# Designing a minibinder against cytochrome c

The surface that this binder covers on a gammaproteobacterial cytochrome c is mostly helical and rich in lysine and arginine. Beside these positive charges lies an uncharged patch, where a helix bearing asparagines runs into a loop.

Target sequence: MKQVIAFIILCMFSTSIYAQNFDADFNPEMVIKYRVDFMTAVKGHNNGIKAVVNGAVPFPDHLSMHVDALEKLFERIPELFPEGSDFGETHAKDAIWDNPEKFSDTVTKAQQALSDFKKVVAAGDMAQTRSAFKEFGKNSCGSCHRAFKRKHDH

Starting binder, 88 residues: DIREVVAGLSPEQAAALLDIMAAFNSDDPDEEEKRNNREIFLAAVRLQLGEAAHEKFSGFSPDTVLELQRLLDNDPEFRAGVEELASR

Computed backbone of the complex, before any changes:
Amino acid sequence: MKQVIAFIILCMFSTSIYAQNFDADFNPEMVIKYRVDFMTAVKGHNNGIKAVVNGAVPFPDHLSMHVDALEKLFERIPELFPEGSDFGETHAKDAIWDNPEKFSDTVTKAQQALSDFKKVVAAGDMAQTRSAFKEFGKNSCGSCHRAFKRKHDH
Amino acid sequence: DIREVVAGLSPEQAAALLDIMAAFNSDDPDEEEKRNNREIFLAAVRLQLGEAAHEKFSGFSPDTVLELQRLLDNDPEFRAGVEELASR
Repeated sequence: MKQVIAFIILCMFSTSIYAQNFDADFNPEMVIKYRVDFMTAVKGHNNGIKAVVNGAVPFPDHLSMHVDALEKLFERIPELFPEGSDFGETHAKDAIWDNPEKFSDTVTKAQQALSDFKKVVAAGDMAQTRSAFKEFGKNSCGSCHRAFKRKHDH
Repeated sequence: DIREVVAGLSPEQAAALLDIMAAFNSDDPDEEEKRNNREIFLAAVRLQLGEAAHEKFSGFSPDTVLELQRLLDNDPEFRAGVEELASR
């Protein structure tokens, strides 16, 4: 009787611990770190496109792969800024959380700029693709970073 | 000096310079991006125009490559001079 009650209490206590972890009290510092790493992946694909469209590397057929990767990554950008991740060593401006409609509009415009660039890539004219890449950078990463990223020297 | 190097380009090299620099779209690059842009620029010059053209630009710092981008984008007289050279 006492051993069964003690076992039930221990199991209930263990279940409560598991339920607390299951309720996803996430570590905001790890979200901020993940967000930085995520944006590093975006930057890597953008630099890949820059190298390919300039003929700096002999991989012209990698261009569509980089564009497709950016498309998937851009779909997830709005998810990276949950409430509670605006503390500590963050590169993000408070404006993201203070002006969510403006942030959403800016992300939507960046996604549209990528869609427009993807169409030019599909047409296959590399000179037109280089010119479109200039406009893509201005209307996607540049405009979002100017509005919502704190300056930080690496 | 940017102007001396550019003035010494052949028409083919000047045309390729305009095409290469069209992909450079950083508005306010940090130091890492400036270095990456220089590396891509020099690699593109070597691959498209050969070693002799690469040697003409090999002394350009990351800041010098950024200055060249800004001249082509924002200085109509400089850009027109490069375009005229490319059309010869």

All structures and binding effects described here come from computation, not from experiment. Each round makes one or more substitutions in the template, meaning the best design so far.

## The acidic contacts

Round 1 changes binder Asp73 to Trp, replacing a helix 5 residue that forms a salt bridge with target Lys134. The substitution is predicted to be harmful. The variant cannot be placed reliably on the target, so its contacts are unknown, but losing the charge pair is a plausible cause.

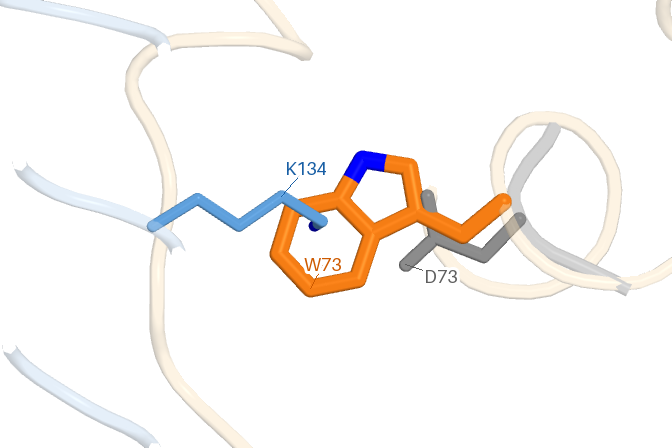
Asp73 to Trp near target Lys134, with the variant overlaid on the template's pose, the old side chain in gray, the new one in orange and the target in blue. Dashes in these pictures mark polar contacts in a single prediction; only those that persist from model to model count as bonds in the text.

In round 2, Asp30 to Leu alters a binder loop residue that lightly contacts target Lys43. Predicted affinity is lower. No dependable binding geometry emerges, though an acid probably suits this positive neighborhood better than a hydrocarbon does.

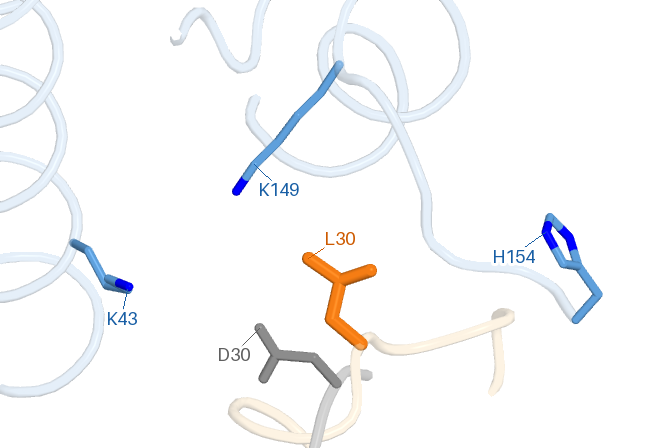
Asp30 to Leu, with target Lys43, Lys149 and His154.

## Helix 3 and the loop before it

Binder Gln48, on helix 3, hydrogen bonds to the backbone of target Asn54. Round 3 tries Gln48 to Leu, which is disfavored by the calculation. The modelled complex is uncertain, but leucine may be too nonpolar for a site beside exposed backbone.

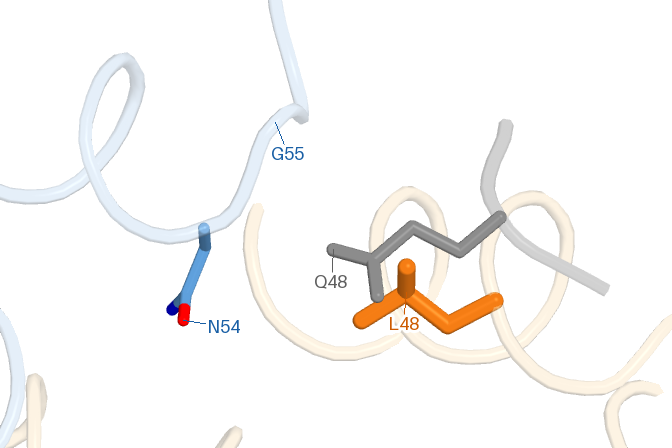
Gln48 to Leu, with target Asn54 and Gly55.

Round 4 combines Asp27 to Tyr with Asp30 to Ser. In the binder's loop, Asp27 forms a salt bridge with target Arg146, while Asp30 grazes target Lys43. The pair is predicted to diminish binding, and the new contacts cannot be assigned with confidence. Removing negative charge is a likely cause, although the cost cannot be divided between the substitutions.

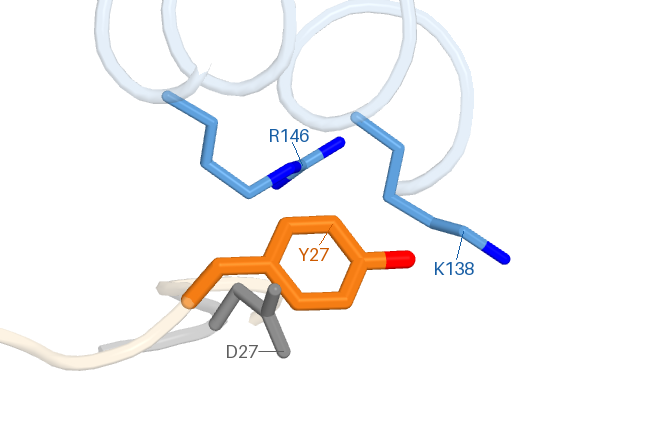
Asp27 to Tyr, overlaid on the template's pose, with target Lys138 and Arg146.

Round 5 makes Phe24 to Tyr in the same loop and Asn37 to Gln in helix 3. The backbone of Phe24 hydrogen bonds to target Lys134, and Asn37 hydrogen bonds to target Lys50. Together the changes are predicted to be harmful, so the starting design remains the template. Without a trustworthy model of the complex, it is unclear whether the added hydroxyl, the longer amide or both are responsible.

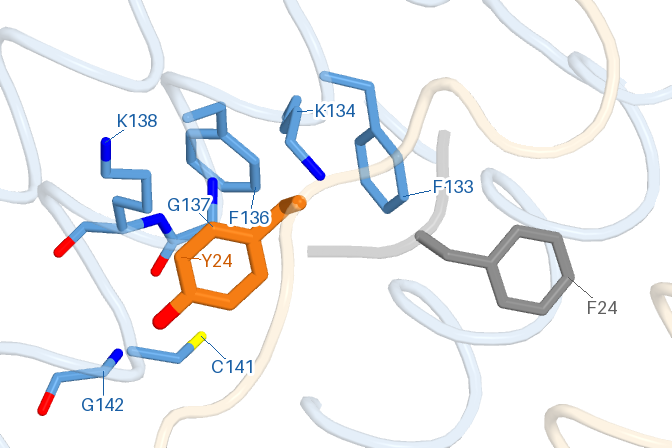
Phe24 to Tyr, with target residues including Phe133, Lys134, Gly137 and Lys138.

Round 6 changes Gln48 to Arg, again replacing the binder's hydrogen bond partner for the backbone of target Asn54. Predicted affinity is higher, and this variant becomes the template. The contacts do not explain why: Arg48 lies near target Arg130, where like charges should repel. Unlike leucine, arginine keeps the position polar, which may be part of the answer.

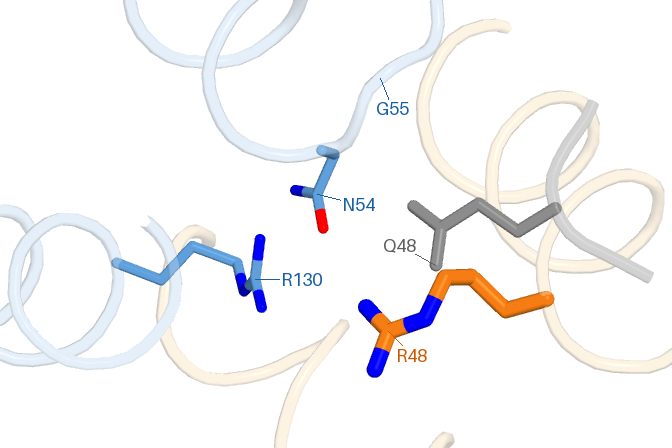
Gln48 to Arg, with target Asn54, Gly55 and Arg130.

Round 7 pairs Ile20 to Thr in helix 2 with Leu47 to Arg in helix 3. In the template, the backbone of Ile20 hydrogen bonds to target Asn54, and Leu47 just reaches target Gly55. The combination is favored by the calculation, and both substitutions carry forward.

Thr20 only brushes Asn54, whereas Arg47 hydrogen bonds to the backbone of Gly55 and rests against target Ala56 and Pro58. Elsewhere, binder Asn36 gains a hydrogen bond to target Asn47, and binder Ile40 and Ala44 settle against target Asn54 and Ala56, respectively. Binder Ala22 loses its packing with target Arg130, and binder Asp30 loses a salt bridge that it made to target Lys43 in the preceding template. Arginine's reach into the target loop could explain the gain, but neither substitution is tested alone.

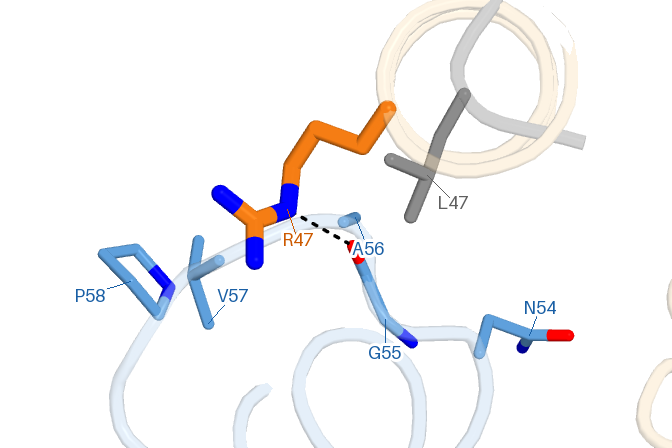
Leu47 to Arg, with target Asn54, Gly55, Ala56, Val57 and Pro58.

## Helix 6

In round 8, Ser87 to Arg changes a residue near the binder's C-terminus that has no persistent target contact. The substitution is predicted to be harmless but brings no clear gain, and it is not kept. Arginine finds no steady partner either, which probably explains the indifference.

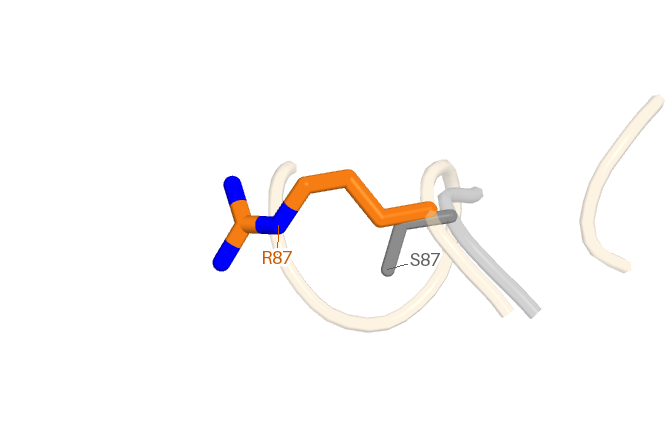
Ser87 to Arg, with no target residue near enough to draw.

## Around target Asn54

Binder Ile40, in helix 3, lies against target Lys50, Ala51 and Asn54. Round 9 changes Ile40 to Gln. This is predicted to boost binding, and Gln40 joins the template.

Glutamine still packs against Lys50 and Ala51 and also reaches target Ala56. It adds hydrogen bonds to Asn54 and to the backbone of target Asn47 and Ala51. Meanwhile, binder Ala23 shifts its packing from target Arg130 to Asn54, and binder Arg47 no longer rests on Ala56. The likely advantage is that glutamine's methylene groups preserve packing while its amide satisfies polar groups that isoleucine can only cover.

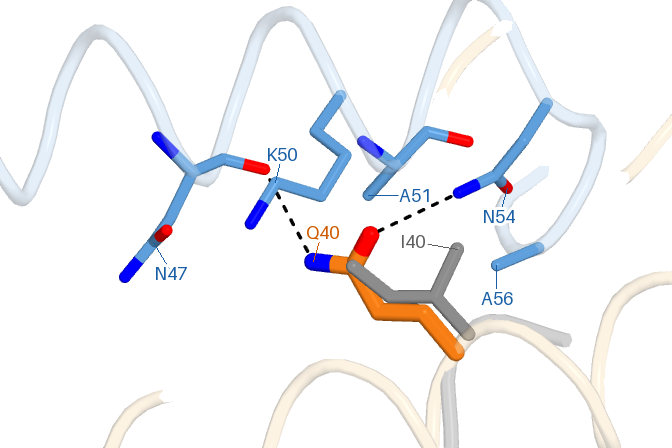
Ile40 to Gln, with target Asn47, Lys50, Ala51, Asn54 and Ala56.

Round 10 tries Ala22 to Val in binder helix 2, where alanine makes glancing contact with target Arg130 and Lys134. Predicted affinity is much lower. Valine only skims target Asn54, while binder Ala23 loses its packing against Asn54 and binder Phe24 comes away from target Lys50 and Asn54. The branched side chain, bulkier and less suited to a helix, may dislodge its neighbors.

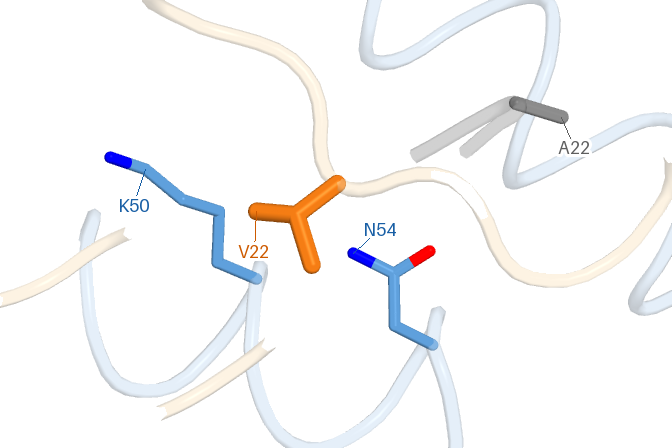
Ala22 to Val, with the template binder overlaid on the new pose beside target Lys50 and Asn54.

Round 11 combines Ala23 to Gly with Arg35 to Glu. Binder Ala23 sits against target Asn54, while Arg35, in helix 3, has no lasting contact with the target. The pair is strongly disfavored by the calculation. Gly23 makes only faint contact with target Lys50, Val53, Arg130 and Phe133, and Glu35 has no steady partner there. Lost packing is a plausible cause, but this round cannot separate the two changes.

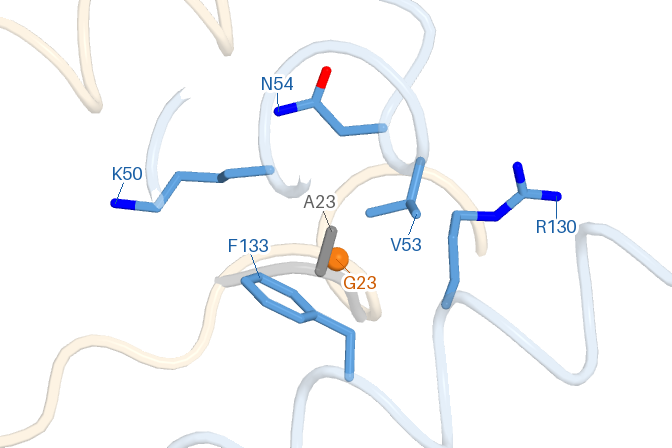
Ala23 to Gly in the double variant, with target Lys50, Val53, Asn54, Arg130 and Phe133.

Round 12 makes Ala23 to Gly alone, removing the methyl group from the residue that meets target Asn54. This is predicted to be very harmful, so glycine needs no help from Glu35 to cause a large loss. The Gly23 backbone hydrogen bonds to Asn54, but that apparently cannot offset the lost packing or a more flexible helix.

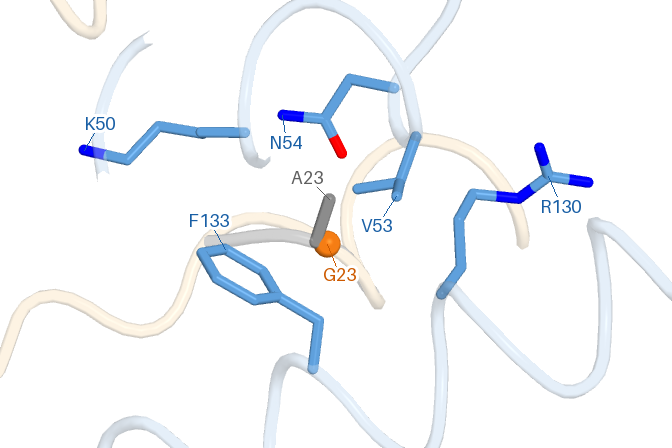
Ala23 to Gly alone, with target Lys50, Val53, Asn54, Arg130 and Phe133.

In round 13, Ala43 to Tyr enlarges a helix 3 residue that nestles against target Ala56. The change is predicted to diminish binding sharply. No reliable arrangement of the complex is found, perhaps because an aromatic ring cannot fit where two alanines meet.

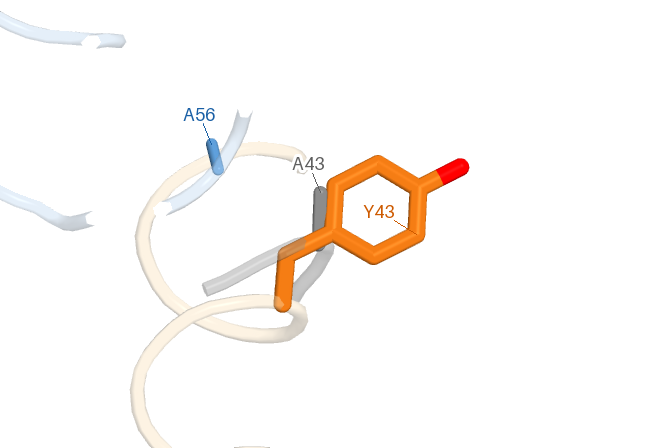
Ala43 to Tyr, with target Ala56.

## Helices 5 and 6

Round 14 applies Asp73 to Trp to the current template, in which the aspartate still pairs with target Lys134. Predicted affinity is far lower, and the binder's placement is again uncertain. A loss in both backgrounds suggests that the salt bridge matters, that tryptophan is too bulky here, or both.

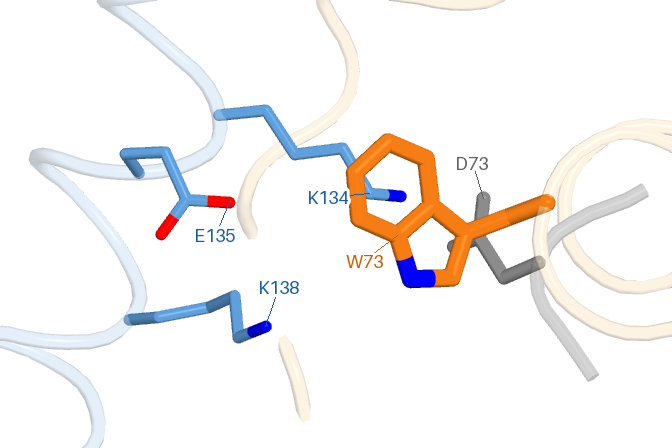
Asp73 to Trp, with target Lys134, Glu135 and Lys138.

Round 15 changes Glu77 to Asp, shortening a binder helix 6 residue with no stable target contact. Predicted affinity is essentially unchanged, and the template keeps glutamate. Aspartate likewise has no regular partner and carries the same charge, so the target probably senses little difference.

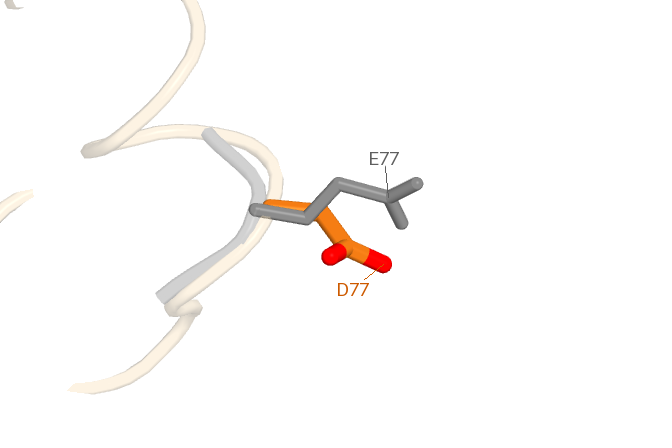
Glu77 to Asp, with no target residue close enough to show.

## What the target surface favors

The best design is the template from round 9, carrying Ile20 to Thr, Ile40 to Gln, Leu47 to Arg and Gln48 to Arg. Its predicted affinity is far higher than that of the starting design, and its interface is modelled with confidence.

Final binder: DIREVVAGLSPEQAAALLDTMAAFNSDDPDEEEKRNNREQFLAAVRRRLGEAAHEKFSGFSPDTVLELQRLLDNDPEFRAGVEELASR

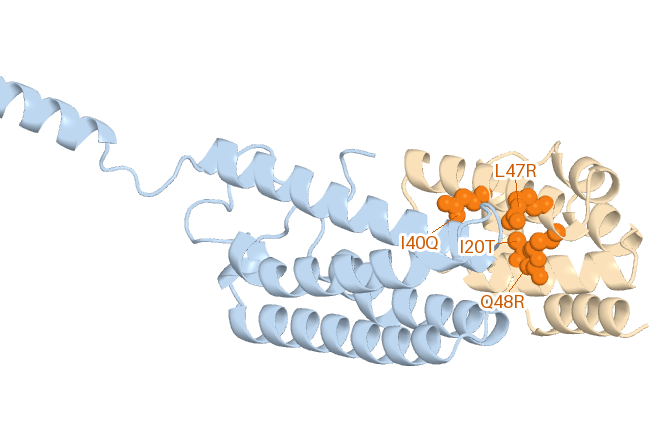
The whole final complex, with the target in pale blue, the binder in pale orange and the side chains that differ from the start as orange spheres.

The predictions favor acidic binder residues opposite the target's positive charges. Binder Asp19, Asp27, Asp28, Glu32, Glu33 and Asp73 pair with target Arg130, Arg146, Lys151, Lys43, Lys50 and Lys134, respectively. Binder Phe24 adds packing against target Lys50 and Asn54, while binder Asn25 and Asn37 supply hydrogen bonds.

At the uncharged patch, the predictions favor long polar side chains that both pack and hydrogen bond to the target's backbone. Binder Gln40 is the clearest case, and Arg47 behaves similarly, although it is tested only with Thr20. Arginine is also preferred at binder position 48, for reasons the contacts leave open. Where the binder approaches closely, at positions 22, 23 and 43, alanine is favored over each alternative tried.

On the binder, the calculations argue against adding bulk at 22 or 43, placing glycine at 23 or leucine at 48, and combining Tyr24 with Gln37. They also disfavor every tested variant that trades an aspartate at 27, 30 or 73 for an uncharged residue.